# Fitting a minibinder to a SnoaL-like protein

The starting design is a helical minibinder of 94 residues, and how it sits on its target is uncertain: the modelling cannot place it with confidence. That target is a SnoaL-like domain-containing protein from Actinomycetes. Every structure and binding outcome here comes from computation, not from experiment.

Target sequence: MGLEKNAAKVIDQLWARIAAHDWAKLGELLAPELVVEWPVSAERIEGPRNFVAVNSEYPEGWSIRVLRIVPAPDGETVVSEVEVPHEELGDFRAVSFWTVRDGLVVAAREYWTSTGADPVPEWRTPYTSRVAPE

Starting binder: MKLTREEAEELLRRASERAVEVLARVSGKSEEEVREILREEEVYGQTKEADGKTPFFSPATVNVARKAPEEHVTEWLIDLYYIPLAGYLSKKKR

Predicted starting complex, target first:
Amino acid sequence: MGLEKNAAKVIDQLWARIAAHDWAKLGELLAPELVVEWPVSAERIEGPRNFVAVNSEYPEGWSIRVLRIVPAPDGETVVSEVEVPHEELGDFRAVSFWTVRDGLVVAAREYWTSTGADPVPEWRTPYTSRVAPE
Amino acid sequence: MKLTREEAEELLRRASERAVEVLARVSGKSEEEVREILREEEVYGQTKEADGKTPFFSPATVNVARKAPEEHVTEWLIDLYYIPLAGYLSKKKR
């Protein structure tokens, strides 16, 4: 329980620093062996410098709302869900699986998607309804 | 092989000095100009203790230095210092 809270705090700080555009302080949470994978695009990001750059160079107009941070019982794994509204590009969400060791992020796997972009195929419409806008 | 805290802090001091040398060369600034930018951004090893001279390294940073070869720690600090330096240069160039 205590170790779960420590890892969760690191991820809470990570998103807060990204949201504040505090790139130097974001870098301080990142281990030298950091590897982040984006399975949707099949991209791999190695090292703190590259991870900071992909966030800091994203087109302006975004903000971050943290929806959930869920620490796992192993004391190392944290799952986060964030929403990233963008004034021009629309709303995005990410579900990210973080590995935290000794107060530093050593790995992540992140699933980024835009909301509303996927087609809704007719074959399953009899069984579904639309999510209300928030 | 694990270093003591004191050994790790000395390793970090050397790595920090080397990182400043590298970044000065690639940016075209003097080492003191690089140090000033890093102090202003309150980054690793350029934030002073109360005595104004002793570099400050977080416990997590010290732990990495206790376990990793000095060359890898140096490369890591170069990356971490590069982030605020590049941000500073970007604002200046507009």

Each step makes one replacement in the binder and compares it with the best design so far.

## The binder's fourth helix

What does tyrosine in place of Pro84 do in the binder's fourth helix?

Result: predicted binding is weaker. Removing a proline often helps a helix, but neither version has a reliable position on the target, so contacts cannot explain the loss.

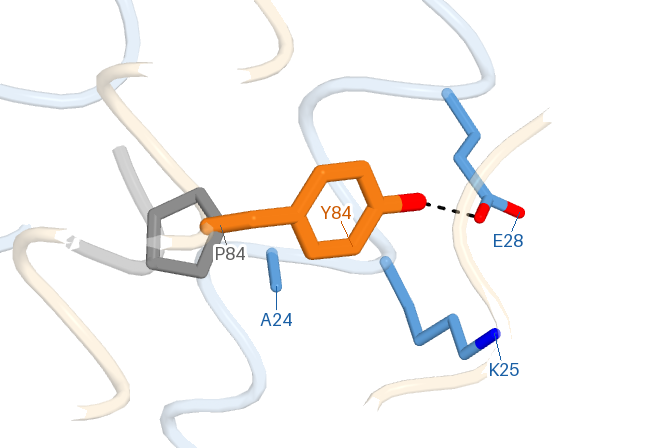
Tyrosine (orange) in place of the binder's Pro84 (gray), with target residues Ala24, Lys25 and Glu28 in blue. These views use one predicted model apiece and draw its polar contacts as dashes; the text follows the consensus of the predictions, so the two can differ.

How does methionine in place of Leu80, one turn earlier, fare?

Result: a predicted loss. Methionine is longer and more flexible than leucine, but the binder's placement stays uncertain and the cause is unclear.

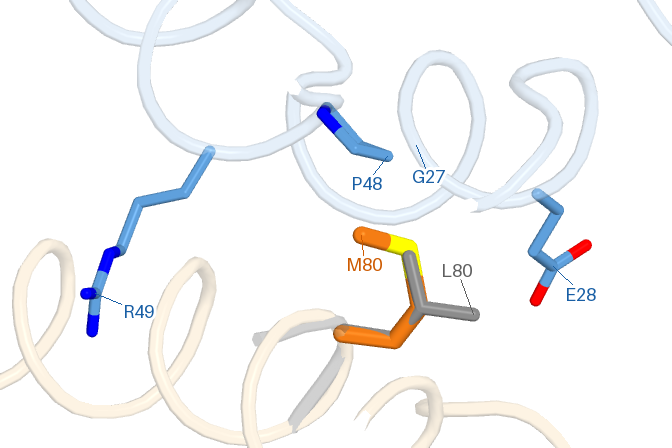
Methionine in place of Leu80, with the target's Gly27, Glu28, Pro48 and Arg49.

And valine in place of Leu80?

Result: the modelled interaction gets weaker. Valine is shorter and less suited to helices, which may matter, though there are no dependable contacts to compare. The starting design stays.

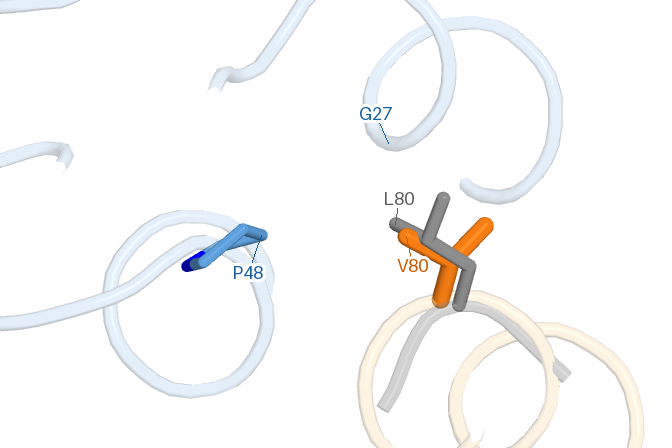
Valine in place of Leu80, with the target's Gly27 and Pro48.

## The loop after the second helix

What happens with glutamate in place of Tyr44, in a binder loop?

Result: a large predicted gain, and the replacement is carried forward. The binder now takes a well-defined position, with Glu44 resting against the target's Glu28 and forming a backbone hydrogen bond with it. Both residues are negative, so charge attraction between them is not the reason. The hydrogen bond may outweigh their repulsion, or losing the bulky ring may let the loop settle.

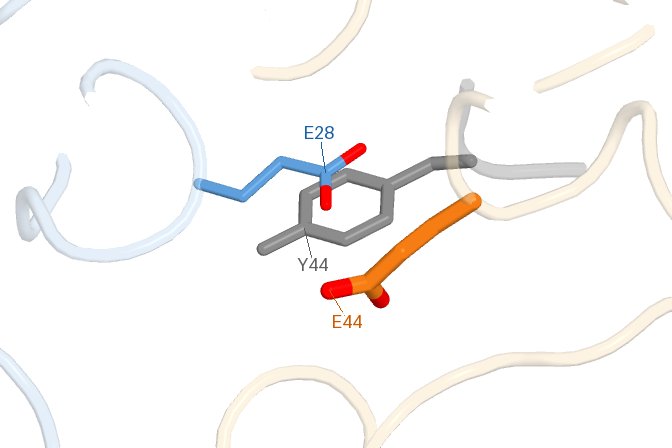
Glutamate in place of Tyr44, with the target's Glu28.

## Along the fourth helix

What comes of tyrosine in place of Ile83?

Result: predicted binding is much weaker. Ile83 lies against the target's Trp23, Arg49 and Val52, a largely hydrophobic patch. With tyrosine the binder has no clear placement, perhaps because the ring and its polar tip need more room.

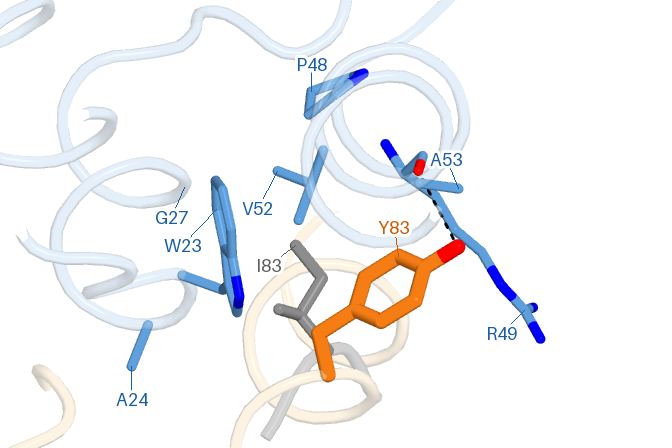
Tyrosine in place of Ile83, with target residues including Trp23, Arg49 and Val52.

How about arginine in place of Trp76, earlier in the same helix?

Result: a large predicted loss. Trp76 hydrogen-bonds to the backbone of the target's Leu30 while its rings touch Pro32 and Leu104. Arginine can also donate hydrogen bonds, but its charge probably suits these nonpolar neighbours poorly, and the docking becomes uncertain.

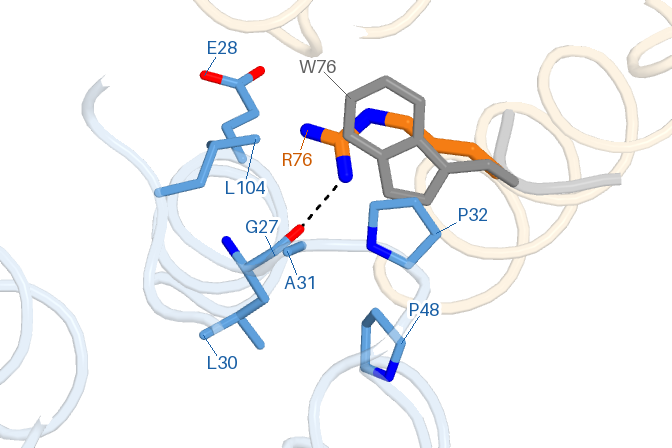
Arginine in place of Trp76, with target residues including Leu30, Pro32 and Leu104.

What does valine in place of Trp76 do?

Result: the modelled interaction gets much weaker, and the binder cannot be placed reliably. Valine is hydrophobic, but its side chain cannot hydrogen-bond to the target's Leu30 and is probably too small to span Pro32 and Leu104.

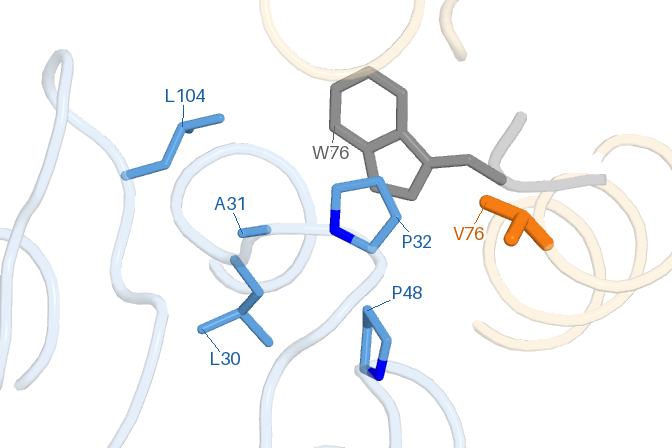
Valine in place of Trp76, with the target's Leu30, Ala31, Pro32, Pro48 and Leu104.

And glutamine in place of Trp76?

Result: predicted binding is far weaker, again with no trustworthy arrangement. Glutamine offers a hydrogen-bond donor without a broad ring, which suggests that a donor alone is not enough. The best design so far keeps Trp76 and Ile83.

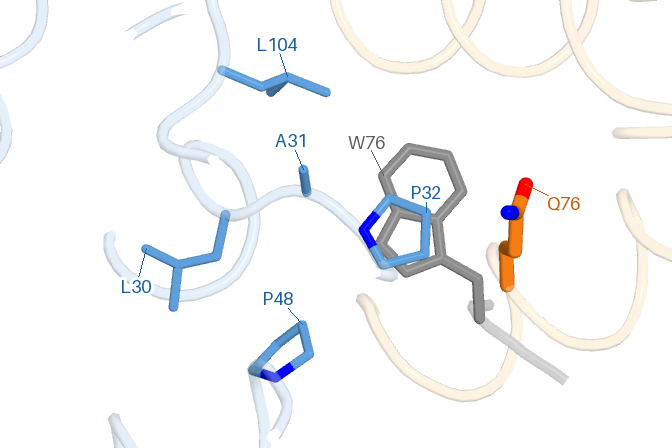
Glutamine in place of Trp76, overlaid on the earlier design's pose, with target residues including Leu30, Pro32 and Leu104.

## The third and fourth helices

What follows from phenylalanine in place of Thr61, in the binder's third helix?

Result: predicted binding is much stronger, and Phe61 joins Glu44 in the best design so far. Threonine makes no consistent contact with the target, whereas phenylalanine reaches its Glu28, plausibly covering the carbon portion of that residue. The gain comes despite the loss of a hydrogen bond between the binder's Asn63 and the target's Asp102.

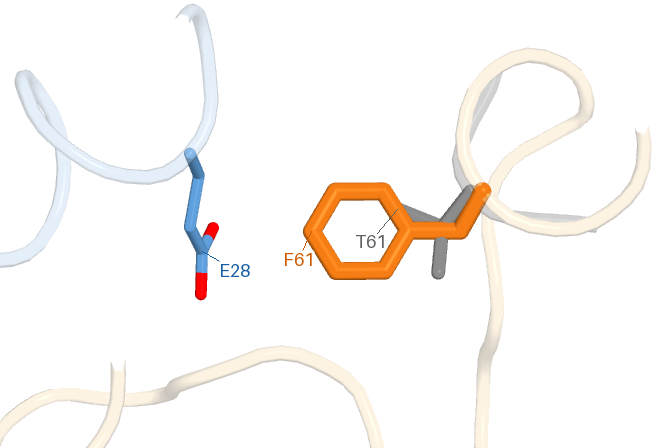
Phenylalanine in place of Thr61, with the target's Glu28.

How does methionine in place of Leu80 fare in this updated design?

Result: a large predicted loss. Leucine touches the target's Gly27 and Pro48; methionine keeps Gly27 but trades Pro48 for Glu28. Meanwhile the binder's Glu44 no longer rests against Glu28, so methionine may be disturbing a neighbouring contact as well as giving up one of leucine's.

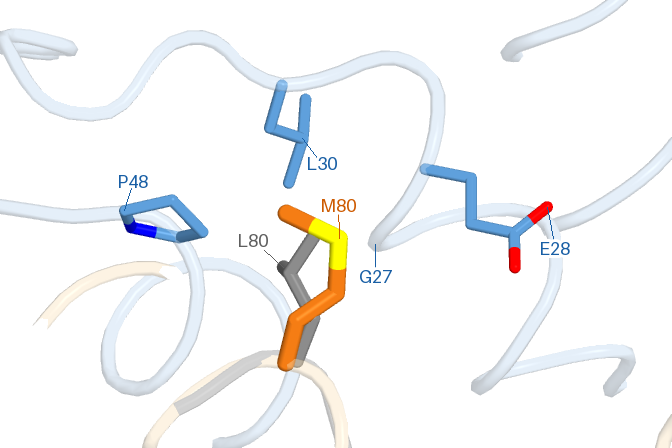
Methionine in place of Leu80, with the target's Gly27, Glu28, Leu30 and Pro48.

What about phenylalanine in place of Leu80?

Result: the modelled interaction gets far weaker. Leucine's fit against the target's Gly27 and Pro48 gives way to an uncertain placement. Glycine lets a partner helix come close, and a rigid ring may be too bulky for that gap.

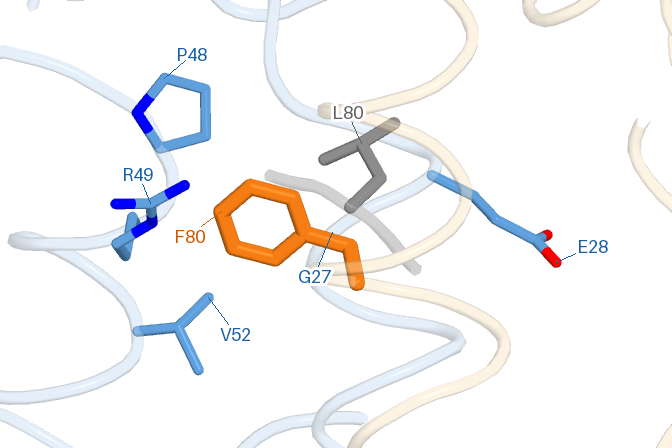
Phenylalanine in place of Leu80, with target residues including Gly27 and Pro48.

What is the effect of tryptophan in place of Ile83?

Result: predicted binding is much weaker. In this design isoleucine contacts the target's Trp23 and Val52, and with tryptophan no dependable docking remains. Together with the tyrosine step, this suggests the patch has little room for large aromatics. Leu80 and Ile83 both stay.

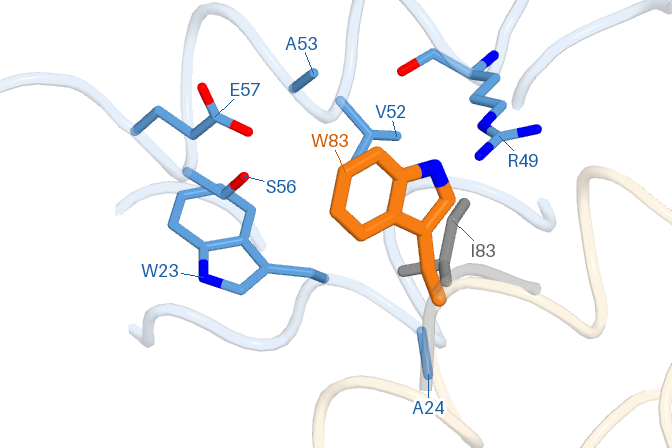
Tryptophan in place of Ile83, with target residues including Trp23, Arg49 and Val52.

What happens with alanine in place of Pro84?

Result: a predicted gain, and Ala84 is carried forward. Alanine touches the target's Ala24 just as proline does, but the neighbouring Ile83 now reaches the target's Pro48 and regains Arg49. Removing proline may let the helix seat better. Tyrosine here gives a loss, so small size may matter too, although that comparison uses the starting design.

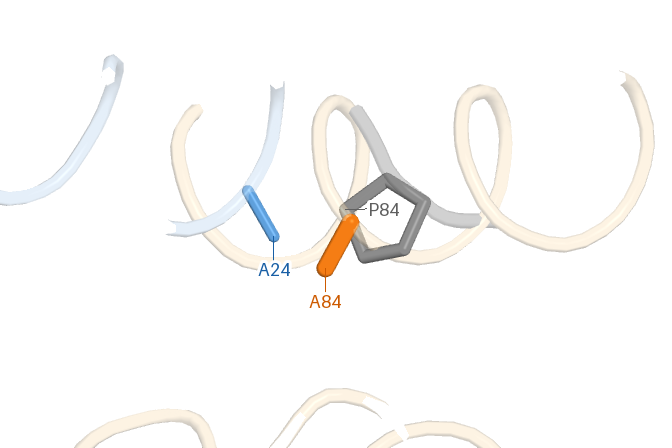
Alanine in place of Pro84, with the target's Ala24.

How does methionine in place of Trp76 compare?

Result: the modelled interaction gets much weaker, leaving the binder's position unresolved. Methionine is long and nonpolar, but has neither a flat ring for the target's Pro32 and Leu104 nor a side-chain donor for Leu30. Tryptophan's advantage seems to lie in supplying both.

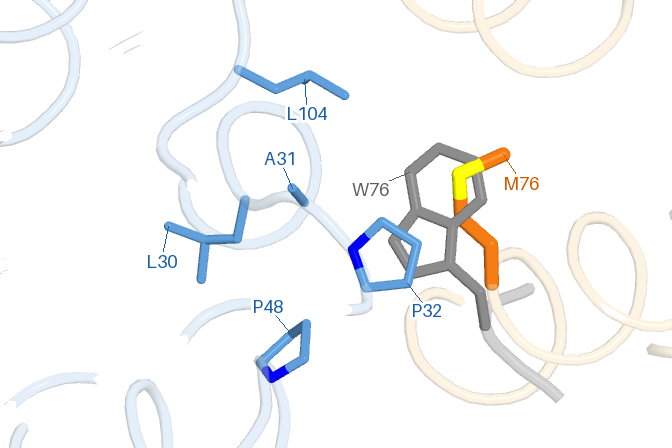
Methionine in place of Trp76, with target residues including Leu30, Pro32 and Leu104.

## Beside the target's Arg49 and Asp102

What does arginine in place of Asp79 do in the fourth helix?

Result: a large predicted loss. Asp79 rests against the target's Arg49, an oppositely charged neighbour, though no salt bridge is modelled. The replacement would bring two positive charges together, a plausible reason why the binder loses its clear placement.

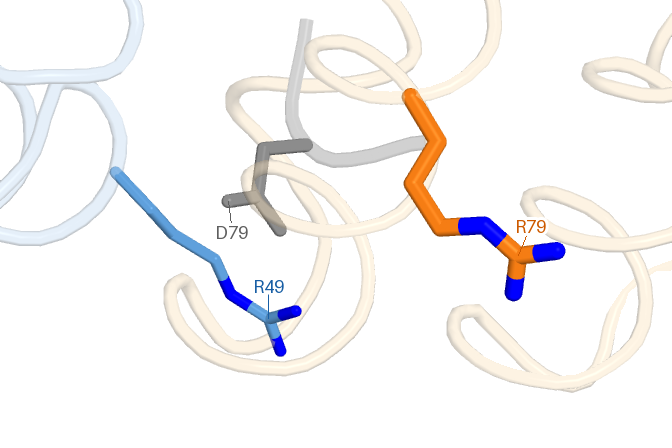
Arginine in place of Asp79, overlaid on the earlier design's pose, with the target's Arg49.

What about phenylalanine in place of Tyr82, one turn along?

Result: predicted binding is essentially unchanged, and Tyr82 stays. Both rings lie against the target's Arg49, so the hydroxyl appears to add little.

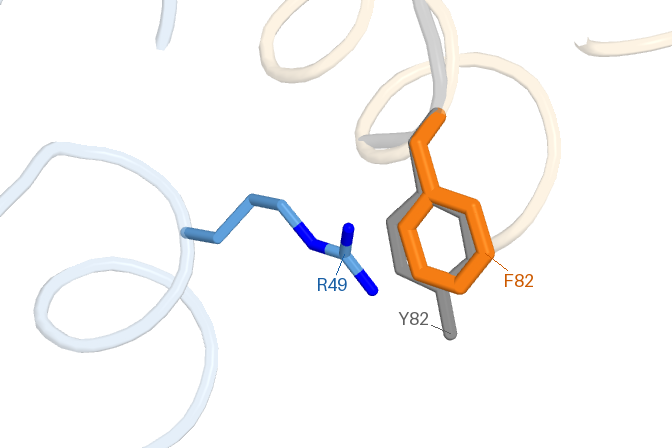
Phenylalanine in place of Tyr82, with the target's Arg49.

What comes of leucine in place of Asn63, in the third helix?

Result: predicted binding is much weaker, so Asn63 is kept. Asparagine only grazes the target's Asp102, yet with leucine the docking becomes unreliable. A nonpolar group beside that charge may be unfavourable, but so faint a contact does not explain the size of the loss.

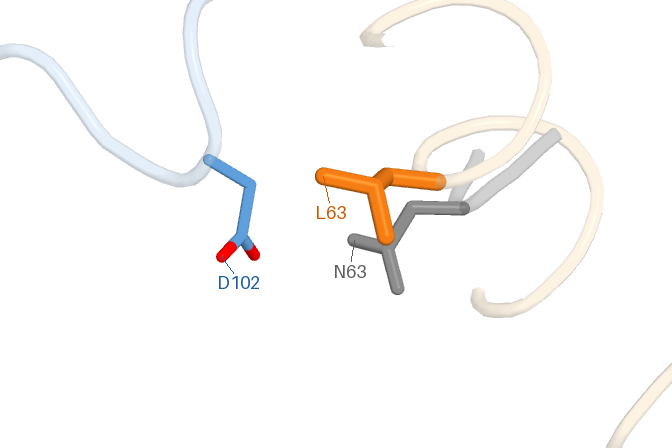
Leucine in place of Asn63, overlaid on the earlier design's pose, with the target's Asp102.

## The whole interface

The best design overall has glutamate in place of Tyr44, phenylalanine in place of Thr61 and alanine in place of Pro84. Its predicted binding is much stronger than the starting design's, and its interface is modelled with confidence.

Final binder: MKLTREEAEELLRRASERAVEVLARVSGKSEEEVREILREEEVEGQTKEADGKTPFFSPAFVNVARKAPEEHVTEWLIDLYYIALAGYLSKKKR

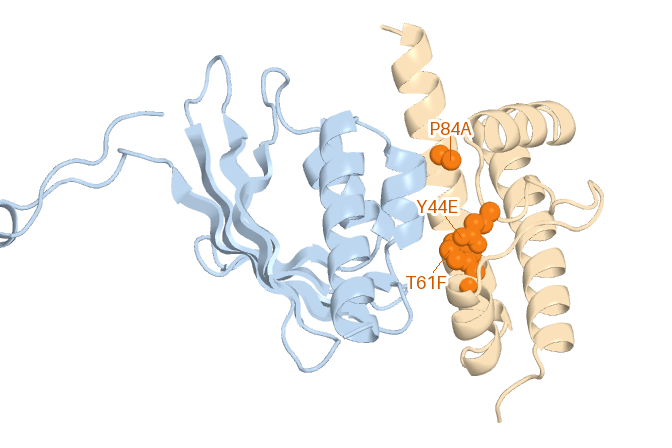
The final complex, with the target in pale blue, the binder in pale orange and the side chains that differ from the start as orange spheres.

The predictions favor a binder whose fourth helix carries the core of the interface. Position 76 calls for tryptophan, which bonds to the target's Leu30 backbone and covers Pro32 and Leu104. Leucine at 80 fits the target's Gly27 and Pro48, while isoleucine at 83 meets its Trp23, Pro48, Arg49 and Val52. A small, helix-friendly alanine suits position 84. Beside the target's Arg49, aspartate is favored over arginine at 79, and either tyrosine or phenylalanine serves at 82.

Around that core, the predictions favor glutamate at 44 and phenylalanine at 61, both against the target's Glu28. The binder's Lys67 and Arg94 form modelled salt bridges with the target's Asp102 and Glu60 respectively, though no step tests them.

The choices to avoid, on these predictions, are giving up the binder's Trp76, large aromatics at 80 or 83, methionine or valine at 80, proline or tyrosine at 84, arginine at 79 and leucine at 63.